# An antibody against a DUF4440 protein, swap by swap

Target sequence: MNAVAERSPALVAPDAQTLSRLRDLDAAMLALPQTEIAIDHLIHGGMYARTAHVPADQLVSGALLHRATVLVISGDVTVFTGTDAVRLTGFHILPGSAGRKQLFRTHTETHMTMVLRSDAQSVDEAEHEFTSEPELLMKSAGSVTITGEKA

Starting antibody, heavy (H:) and light (L:) variable domains: VH: EVQLVESGGGVVQPGRSLRLSCAASGFTFSIYDMHWVRQAPGKGLEWVAVIWLNGSKKYYADSVKGRFTISRDNSKSTLYLQMNNLRAEDTAVYYCAREDPLYWYNLNGSSLYFDYWGQGTLVTVSS VL: QSVLTQPPSVSAAPGQKVTISCSGSSSNIGSNGVSWYQQLPGTAPKLLIYDNDERPSGIPDRFSGSKSGTSATLGITGLQTGDEADYYCGTWDDSGDSVVFGGGTKLTVL

Folding the sequences together gives this model.
Amino acid sequence: MNAVAERSPALVAPDAQTLSRLRDLDAAMLALPQTEIAIDHLIHGGMYARTAHVPADQLVSGALLHRATVLVISGDVTVFTGTDAVRLTGFHILPGSAGRKQLFRTHTETHMTMVLRSDAQSVDEAEHEFTSEPELLMKSAGSVTITGEKA
Amino acid sequence: EVQLVESGGGVVQPGRSLRLSCAASGFTFSIYDMHWVRQAPGKGLEWVAVIWLNGSKKYYADSVKGRFTISRDNSKSTLYLQMNNLRAEDTAVYYCAREDPLYWYNLNGSSLYFDYWGQGTLVTVSS
Amino acid sequence: QSVLTQPPSVSAAPGQKVTISCSGSSSNIGSNGVSWYQQLPGTAPKLLIYDNDERPSGIPDRFSGSKSGTSATLGITGLQTGDEADYYCGTWDDSGDSVVFGGGTKLTVL
Repeated sequence: MNAVAERSPALVAPDAQTLSRLRDLDAAMLALPQTEIAIDHLIHGGMYARTAHVPADQLVSGALLHRATVLVISGDVTVFTGTDAVRLTGFHILPGSAGRKQLFRTHTETHMTMVLRSDAQSVDEAEHEFTSEPELLMKSAGSVTITGEKA
Repeated sequence: EVQLVESGGGVVQPGRSLRLSCAASGFTFSIYDMHWVRQAPGKGLEWVAVIWLNGSKKYYADSVKGRFTISRDNSKSTLYLQMNNLRAEDTAVYYCAREDPLYWYNLNGSSLYFDYWGQGTLVTVSS
Repeated sequence: QSVLTQPPSVSAAPGQKVTISCSGSSSNIGSNGVSWYQQLPGTAPKLLIYDNDERPSGIPDRFSGSKSGTSATLGITGLQTGDEADYYCGTWDDSGDSVVFGGGTKLTVL
């Protein structure tokens, strides 16, 4: 009999009561001085990839994401899954459902890429596709690559 | 190295005031909720108050409501407790503790995560 | 009177197992995660268990927790003399918007 390892969690939309409580956390964190986070953007072949390079010892509470995403994580990070907090160490690829809320704490420098389907031709257009709260997105210096490759 | 160091305790008469401080270092203070917890000599732990990371919400134990005020200064990484109209039953060692708010949002209810505590400061209220 | 009820003391010999109970209500243990704290003589409390049964890094697996209904239990196996301490359960209470602790249990290792 083989032991079955716990699979990496799926990130799901929280229930409405939990989301309401998280809005209080959003407001609290927006009032604080913001850490600059490097964000790299790639638009290619009908996909948008957004990579955040997050320093250690950060708490990130961000936008509600309206689109399903694939999330690639490399680091030591505690992630809110929509139902609980789960600590992930190493390399993980997670499914993210539409309606999920970005919330995590980094213990080491952590790299996080979300990938989603997009027909956008600019970063601003892509951001408005996946959230109605673009003002909650981390903004900092990073690379932008738009290839023009079609899906 | 995470450190929390309380100060400001002492001996005071009933009806007087004291202000406690808790100096934090070794972590990003502004992204943690902060609590005061007290322990009367030979007694158990009694929660006193909490303040959210930006100071926007505060909750108090019934025993101290209207007399104590919790506050924080994130630019100085310092937590405070203003204690007014002190009573003999306020005599205790006062601890500050940090709480990771991420564990608050579990679907199965809020989970308290007090992972670091200070060493405490003694407040004695006596005639 | 503590909102959460613990036995005032328990004792056992080295190498044995003890359990420490914590009884509450639907507004606290019944609705929220239970944490447990160890307080060695003359020291600040230390987190042992959070969210009913989870151990923070560095806590050995001979410490365990569980919850059923409005009650929680801390288990300690392989007792050592260094385990002699006071143990507290704690949780959030929805009705009072407050943290509540048990009265504490003194563990003596004989």

The target is a DUF4440 domain-containing protein from Burkholderiaceae. Every structure and every verdict here is a model's prediction, not a laboratory measurement. Residues are numbered sequentially along each chain.

## What does the binding site look like?

The antibody sits across helices and neighbouring strands of the target. One helical patch offers Asp24, Ala28 and, just beyond, Leu32. A second offers Arg21, Leu22 and Leu25. The strands add Asp57, Gln58, Leu59, Leu103 and Arg105, and a loop carries Thr83 and Asp84.

The starting heavy chain does nearly all the modelled work. In its first loop (CDR-H1), H:Thr28 hydrogen-bonds to Asp57, while H:Ile31 and H:Tyr32 reach the strands. In CDR-H2, H:Trp52, H:Leu53 and H:Asn54 cover the helix, and H:Lys57 forms a salt bridge with Asp24. In CDR-H3, H:Asp100 forms a salt bridge with Arg105, and H:Tyr105 lies over Arg21, Leu22 and Leu25.

Each round below tests its swaps on the template, the best-ranked design so far.

## H:p.Tyr32Ser/p.Asp100Asn/p.Ser110Ile

How should this triple swap be rated for predicted affinity: positive, negative or null? H:Tyr32 stacks against Arg105 and hydrogen-bonds to it, H:Asp100 pairs with the same arginine by charge, and H:Ser110 hydrogen-bonds to Arg21.

Negative, most likely, and by a wide margin; the template stays. The model finds no reliable placement, so there are no new contacts to read. A plausible reason is that Arg105 loses the negative charge of H:Asp100, though the three swaps cannot be separated.

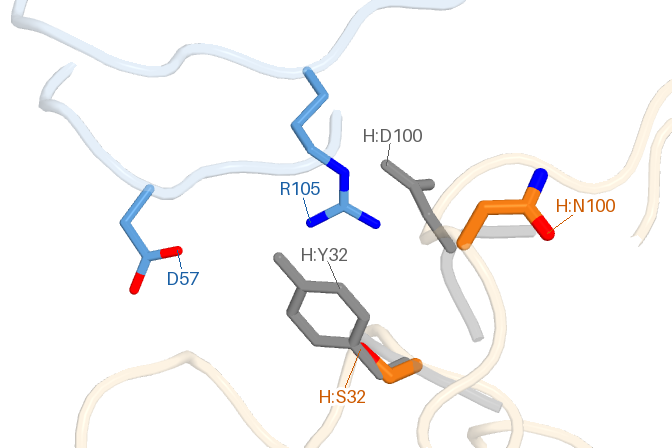
Close-up of H:p.Tyr32Ser and H:p.Asp100Asn near target Asp57 and Arg105, with the old side chains gray, the new ones orange and the target blue; the variant is laid onto the earlier pose. Each close-up shows one of several predicted models, with close polar atoms joined by dashes; the text counts only contacts that most of the models share.

## H:p.Phe27Gly/p.Asp100Ile/p.Tyr105Met

Should this variant be considered a predicted downgrade from the template? H:Phe27, at the edge of CDR-H1, only grazes Asp57. H:Asp100 holds its salt bridge with Arg105, and H:Tyr105 covers Arg21, Leu22 and Leu25.

Yes, a downgrade by prediction, and the template is unchanged. The antibody shifts. H:Met105 keeps Leu22 and picks up Phe80 and Leu103, but leaves Arg21 and Leu25. H:Ile100 has no steady contact, and H:Thr28 loses its hydrogen bonds to Asp57. Uncharged isoleucine cannot replace the salt bridge, which may be part of the cost.

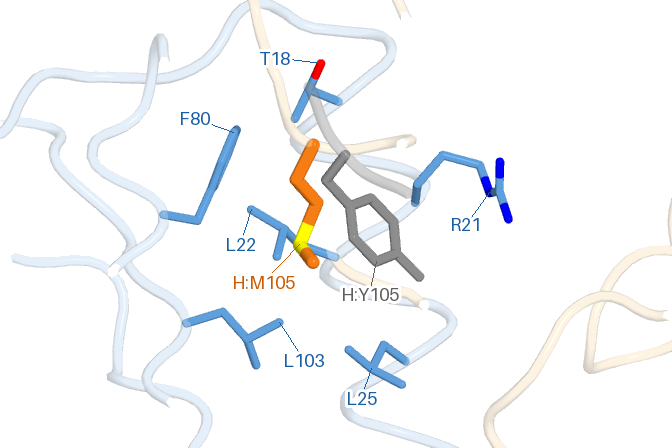
Close-up of H:p.Tyr105Met near target Thr18, Arg21, Leu22, Leu25, Phe80 and Leu103.

## H:p.Leu53Ala/p.Pro101Asn/p.Ser110Gly

Do these swaps tend to improve or spoil predicted binding? H:Leu53 rests on Ala28 and Leu32, H:Pro101 lies lightly near Leu59 and Arg105, and H:Ser110 hydrogen-bonds to Arg21.

They tend to spoil it, the model says, and badly; the template stands. Again no dependable pose emerges. Alanine offers less greasy surface than leucine to the helix, which may contribute, but the other two swaps could matter as much.

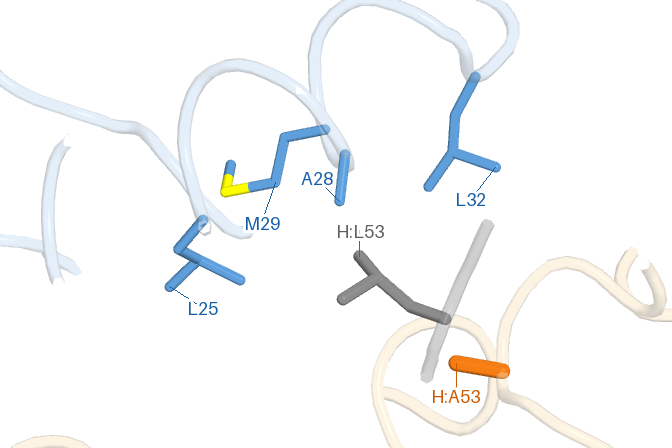
Close-up of H:p.Leu53Ala near target Leu25, Ala28, Met29 and Leu32.

## H:p.Phe27Tyr/p.Tyr32Phe/p.Ser56Leu

Positive, negative or null for predicted affinity? H:Phe27 brushes Asp57, H:Tyr32 both stacks on and hydrogen-bonds to Arg105, and H:Ser56, in CDR-H2, makes slight contact with Ala28.

Null, most likely, so the template is kept. H:Phe32 still lies against Arg105 but lacks the hydrogen bond. H:Tyr27 grazes Asp57 as before, and H:Leu56 finds no steady partner. The aromatic ring may supply much of what position 32 offers, since losing the hydroxyl costs little in this combination.

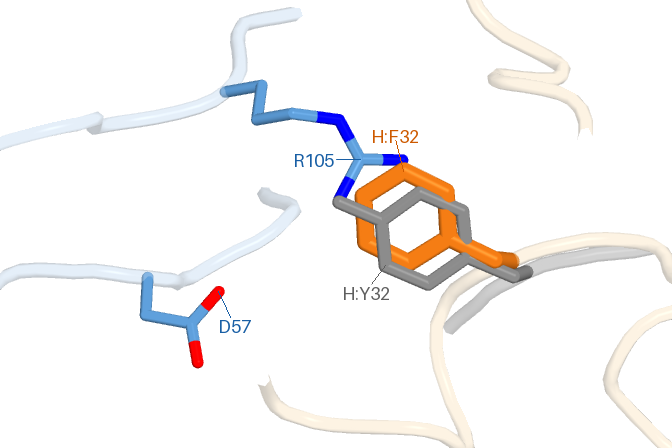
Close-up of H:p.Tyr32Phe near target Asp57 and Arg105.

## H:p.Ser30Val/p.Asn54Asp/p.Ser110Asn

Is this variant a predicted downgrade from the template? H:Ser30 lies loosely by Leu32, H:Asn54 covers Ala28 and Leu32, and H:Ser110 hydrogen-bonds to Arg21.

Yes, a large downgrade as modelled, and the template remains. With no trustworthy pose, the contacts do not explain the result or say which swap is responsible.

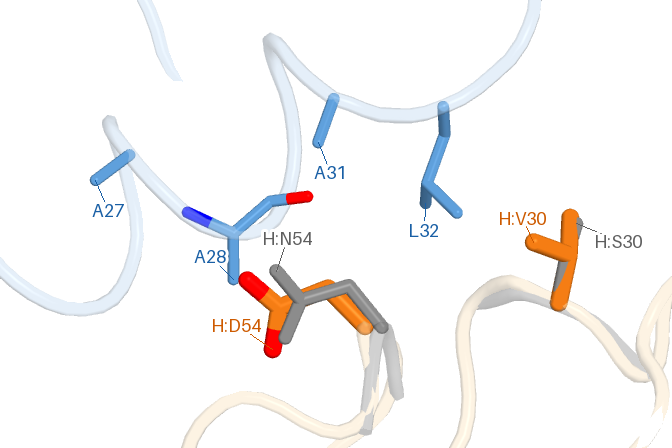
Close-up of H:p.Asn54Asp and H:p.Ser30Val near target Ala27, Ala28, Ala31 and Leu32, with the variant laid onto the earlier pose.

## H:p.Thr28Arg/p.Ile31Gly/p.Leu107Ser

Would these swaps improve or spoil predicted binding? H:Thr28 hydrogen-bonds to Asp57 through both backbone and side chain. H:Ile31 covers Gln58 and Leu59, with a backbone hydrogen bond to Arg105. H:Leu107 touches Thr83 and pairs with it backbone to backbone.

They tend to improve it, by prediction, and this variant becomes the new template. All three backbone links survive, and H:Ser107 still touches Thr83. H:Ile31's side-chain contacts disappear, H:Tyr32 trades its hydrogen bond to Arg105 for one to Asp57, and H:Tyr105 gains Leu103. L:Asp51 now sits near Asp84, an unhelpful pairing of like charges. These contacts do not clearly account for the gain, but they suggest that leucine's bulk is not needed at position 107.

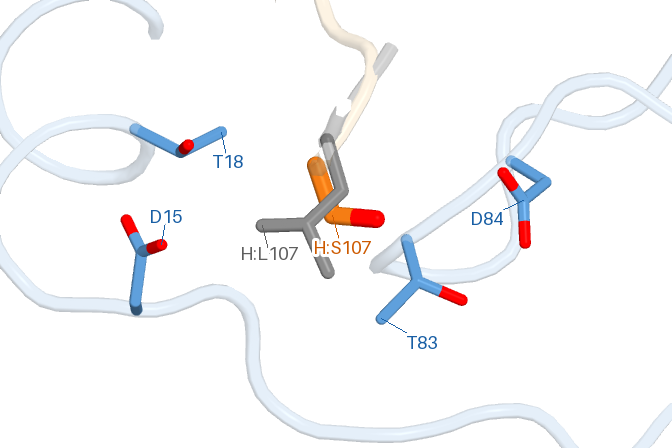
Close-up of H:p.Leu107Ser near target Asp15, Thr18, Thr83 and Asp84.

## H:p.Phe27Met/p.Asn54Leu/L:p.Ser57Gly

Is this positive, negative or null for predicted affinity? H:Phe27 skims Asp57, H:Asn54 lies on Ala28 and Leu32, and L:Ser57, in the light chain's second loop, lightly meets Arg87.

Negative, most likely, and strongly so; the template holds. The antibody adopts a different pose, in which H:Leu54 rests on Asp24 and Ala27 while H:Met27 and L:Gly57 have no steady contact. Greasy leucine is a poor match for charged Asp24, one possible factor among the three swaps.

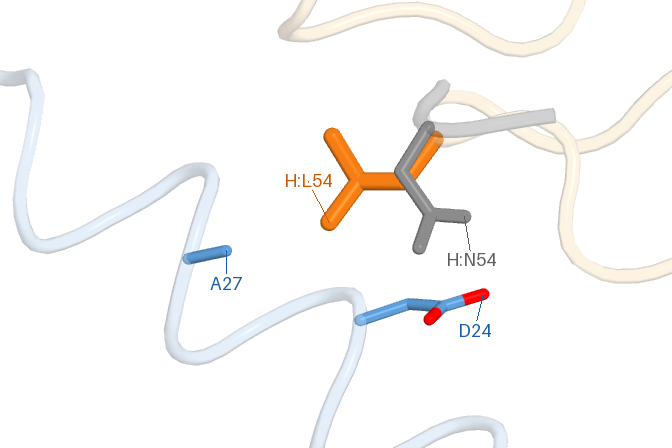
Close-up of H:p.Asn54Leu near target Asp24 and Ala27, with the old binder laid onto the new pose.

## H:p.Trp52Arg/p.Leu53Tyr/p.Ser107Leu

Should this variant be considered a predicted downgrade from the template? H:Trp52 covers Asp24 and Ala28, H:Leu53 meets Leu32, and H:Ser107 keeps the backbone pairing with Thr83.

Yes, a severe one in the model, so the template does not change. No pose is reliable enough to show what the new residues do. Replacing tryptophan's broad aromatic surface with a charged chain may hurt, but the swaps were made together. Leucine at position 107 was already present in the starting design.

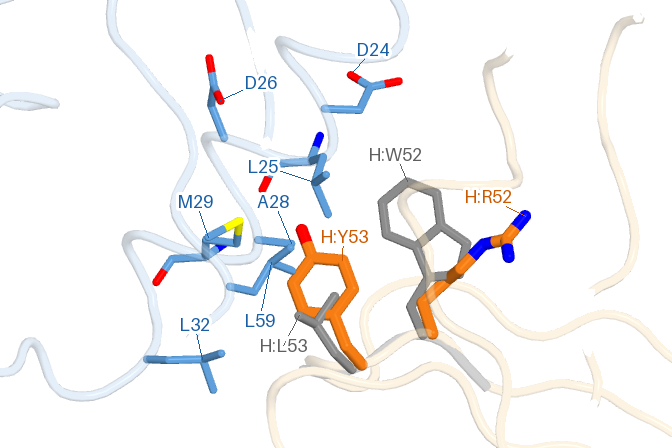
Close-up of H:p.Leu53Tyr and H:p.Trp52Arg near target Asp24, Leu25, Asp26, Ala28, Met29, Leu32 and Leu59, with the variant laid onto the earlier pose.

## H:p.Arg28Tyr/p.Asp100Asn/p.Asn106His

Do these swaps improve or spoil predicted binding? H:Arg28 makes a backbone hydrogen bond to Asp57, H:Asp100 has its salt bridge with Arg105, and H:Asn106 has light contact with Phe80, Thr83 and Asp84.

They tend to spoil it, with a large predicted loss, and the template carries on. The model cannot place this variant dependably. Neutral asparagine once more removes the charge facing Arg105, a likely contributor but not an isolated one.

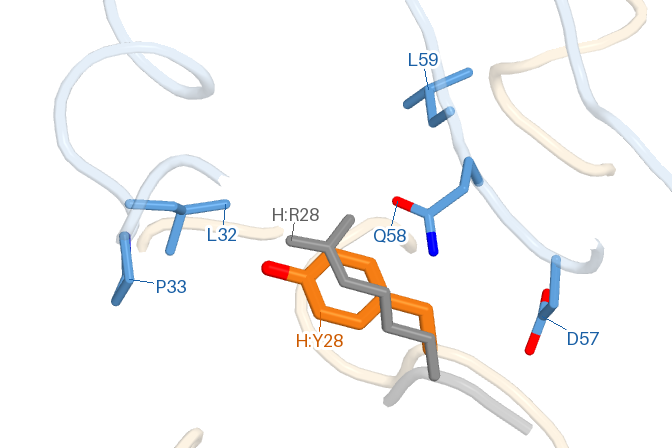
Close-up of H:p.Arg28Tyr near target Leu32, Pro33, Asp57, Gln58 and Leu59, with the variant laid onto the earlier pose.

## H:p.Gly31Asn/p.Leu53Pro/p.Asp100Lys

How does this round rate for predicted affinity: positive, negative or null? H:Gly31 gives a backbone hydrogen bond to Arg105, H:Leu53 touches Leu32, and H:Asp100 pairs with Arg105 by charge.

Negative, most likely, by a large margin; the template is retained. No credible pose appears. Lysine would bring positive charge towards positive Arg105, so repulsion is a reasonable suspicion, with the other swaps still in play.

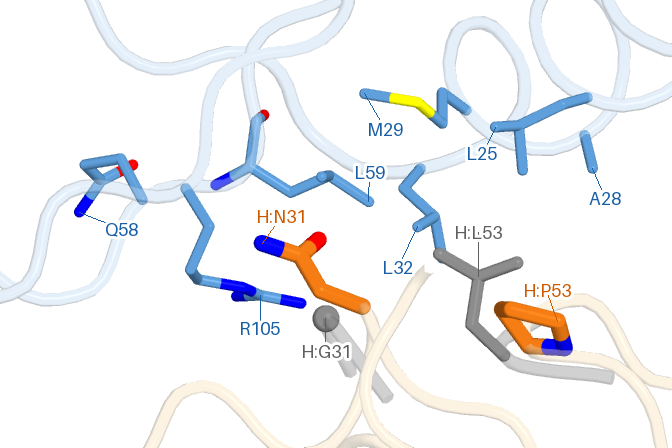
Close-up of H:p.Leu53Pro and H:p.Gly31Asn near target Leu25, Ala28, Met29, Leu32, Gln58, Leu59 and Arg105, with the variant laid onto the earlier pose.

## H:p.Tyr103Ile/p.Tyr105Phe/p.Ser107Tyr

Is this variant a predicted downgrade from the template? H:Tyr103 sits on Ala85. H:Tyr105 spans Arg21, Leu22, Leu25, Phe80 and Leu103, and H:Ser107 pairs with Thr83 through the backbone.

Yes, a marked downgrade by prediction, and the template persists. H:Ile103 moves to Phe80, and H:Phe105 keeps only Arg21, Leu22 and Leu25. H:Tyr107 has glancing contacts and no backbone pairing. Farther away, H:Lys57 loses its salt bridge with Asp24. The lost pairing with Thr83 may be one cause.

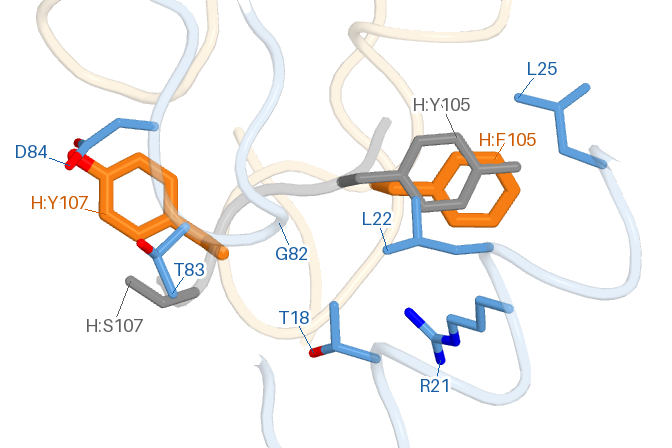
Close-up of H:p.Tyr105Phe and H:p.Ser107Tyr near target Thr18, Arg21, Leu22, Leu25, Gly82, Thr83 and Asp84.

## H:p.Asp33Glu/p.Asn54Asp/p.Ser110Pro

Would this combination improve or spoil predicted binding? H:Asp33, in CDR-H1, has no steady target contact. H:Asn54 lies over Ala28 and Leu32, and H:Ser110 hydrogen-bonds to Arg21.

It tends to improve it, the model predicts, and becomes the new template. H:Asp54 keeps both helix contacts, H:Glu33 remains without a partner, and H:Pro110 only skims Arg21. H:Tyr32 returns to hydrogen-bonding with Arg105, H:Leu53 regains Ala28, and H:Asn106 settles on Asp84. The contacts do not single out a cause, though the serine's hydrogen bond appears dispensable here.

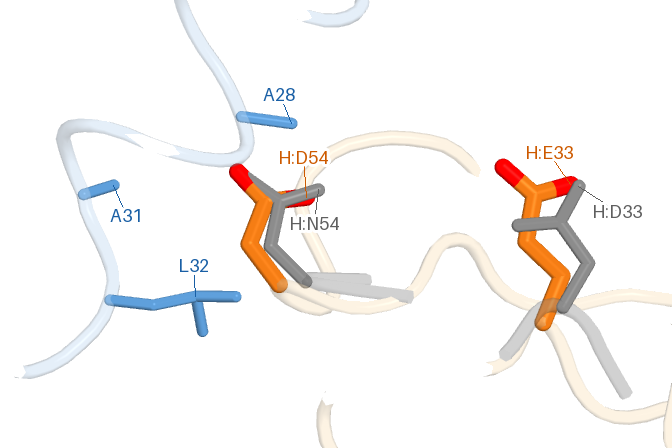
Close-up of H:p.Asn54Asp and H:p.Asp33Glu near target Ala28, Ala31 and Leu32.

## H:p.Asp54Asn/p.Glu99Ser/p.Tyr113Met

Positive, negative or null for predicted affinity? H:Asp54 covers Ala28 and Leu32, while H:Glu99 and H:Tyr113, both in CDR-H3, have no steady target contact.

Null, most likely, and the template stays in place. H:Asn54 keeps Leu32 but not Ala28. H:Trp52 and H:Lys57 lose their contacts with Asp24, while H:Pro101 and H:Leu102 gain Leu59. These gains may offset the losses.

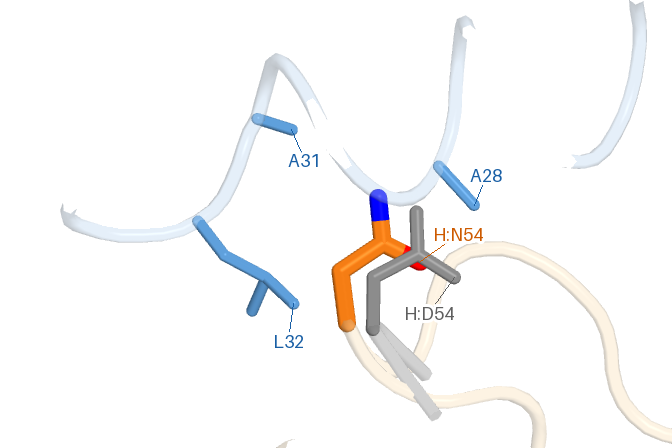
Close-up of H:p.Asp54Asn near target Ala28, Ala31 and Leu32.

## H:p.Phe27Tyr/p.Arg28Ser/p.Gly31Ile

Should this variant be considered a predicted downgrade from the template? H:Phe27 grazes Asp57. H:Arg28 now hydrogen-bonds to Asp57 through backbone and side chain and also covers Gln58, while H:Gly31 gives its backbone hydrogen bond to Arg105.

No, essentially a lateral move in the model, so the template is not replaced. H:Ser28 still hydrogen-bonds to Asp57, and H:Ile31 adds Gln58 and Leu59 while keeping the backbone link. Serine's ability to hydrogen-bond may help it stand in for arginine.

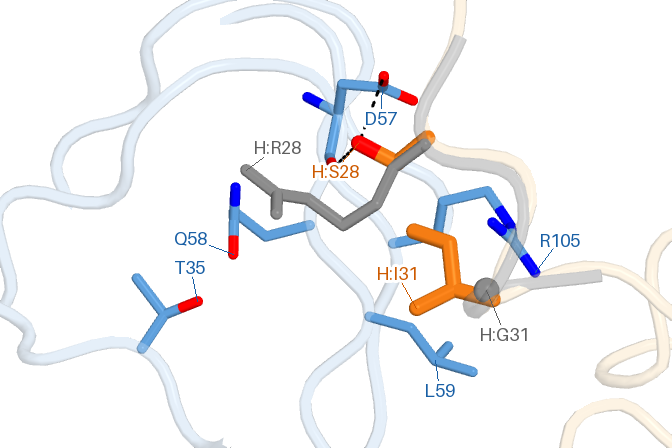
Close-up of H:p.Gly31Ile and H:p.Arg28Ser near target Thr35, Asp57, Gln58, Leu59 and Arg105.

## Which design finishes on top?

The template from the H:p.Asp33Glu/p.Asn54Asp/p.Ser110Pro round does. It also carries H:Arg28, H:Gly31 and H:Ser107, and it is predicted to be far better than the starting antibody, with a confidently modelled interface.

Final antibody, heavy and light variable domains: VH: EVQLVESGGGVVQPGRSLRLSCAASGFRFSGYEMHWVRQAPGKGLEWVAVIWLDGSKKYYADSVKGRFTISRDNSKSTLYLQMNNLRAEDTAVYYCAREDPLYWYNSNGPSLYFDYWGQGTLVTVSS VL: QSVLTQPPSVSAAPGQKVTISCSGSSSNIGSNGVSWYQQLPGTAPKLLIYDNDERPSGIPDRFSGSKSGTSATLGITGLQTGDEADYYCGTWDDSGDSVVFGGGTKLTVL

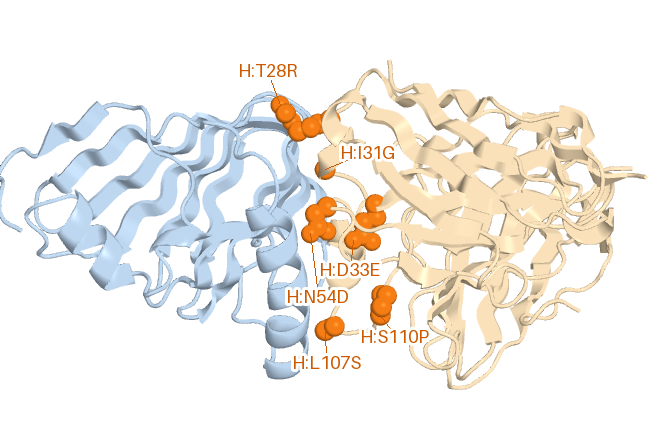
The whole final complex, with the target pale blue, the binder pale orange and the side chains that differ from the start shown as orange spheres.

## What does this target want from a binder?

The predictions favor an acid at H:100, facing Arg105. Asparagine, isoleucine and lysine there all appear in losing rounds, though never alone. At H:32 they favor an aromatic ring against the same arginine; phenylalanine is tolerated in its combination.

Against the helix, leucine at H:53 is the safest choice, since alanine, tyrosine and proline all accompany large losses. H:54 accepts asparagine or aspartate, while leucine is doubtful. H:Trp52 and H:Lys57 suit Asp24, but one level round loses both contacts, so they look useful rather than decisive.

Near Asp57, H:28 works with arginine or serine, and H:31 with glycine or isoleucine, provided the backbone links remain. In CDR-H3, tyrosine is favored at H:105, and H:107 should preserve its backbone pairing with Thr83, which serine does and tyrosine does not. Proline is acceptable at H:110 in the best design.

Above all, avoid removing or reversing the charge at H:100, or trimming or reshaping H:Leu53. Because swaps were always made together, these remain predicted preferences, not proven rules.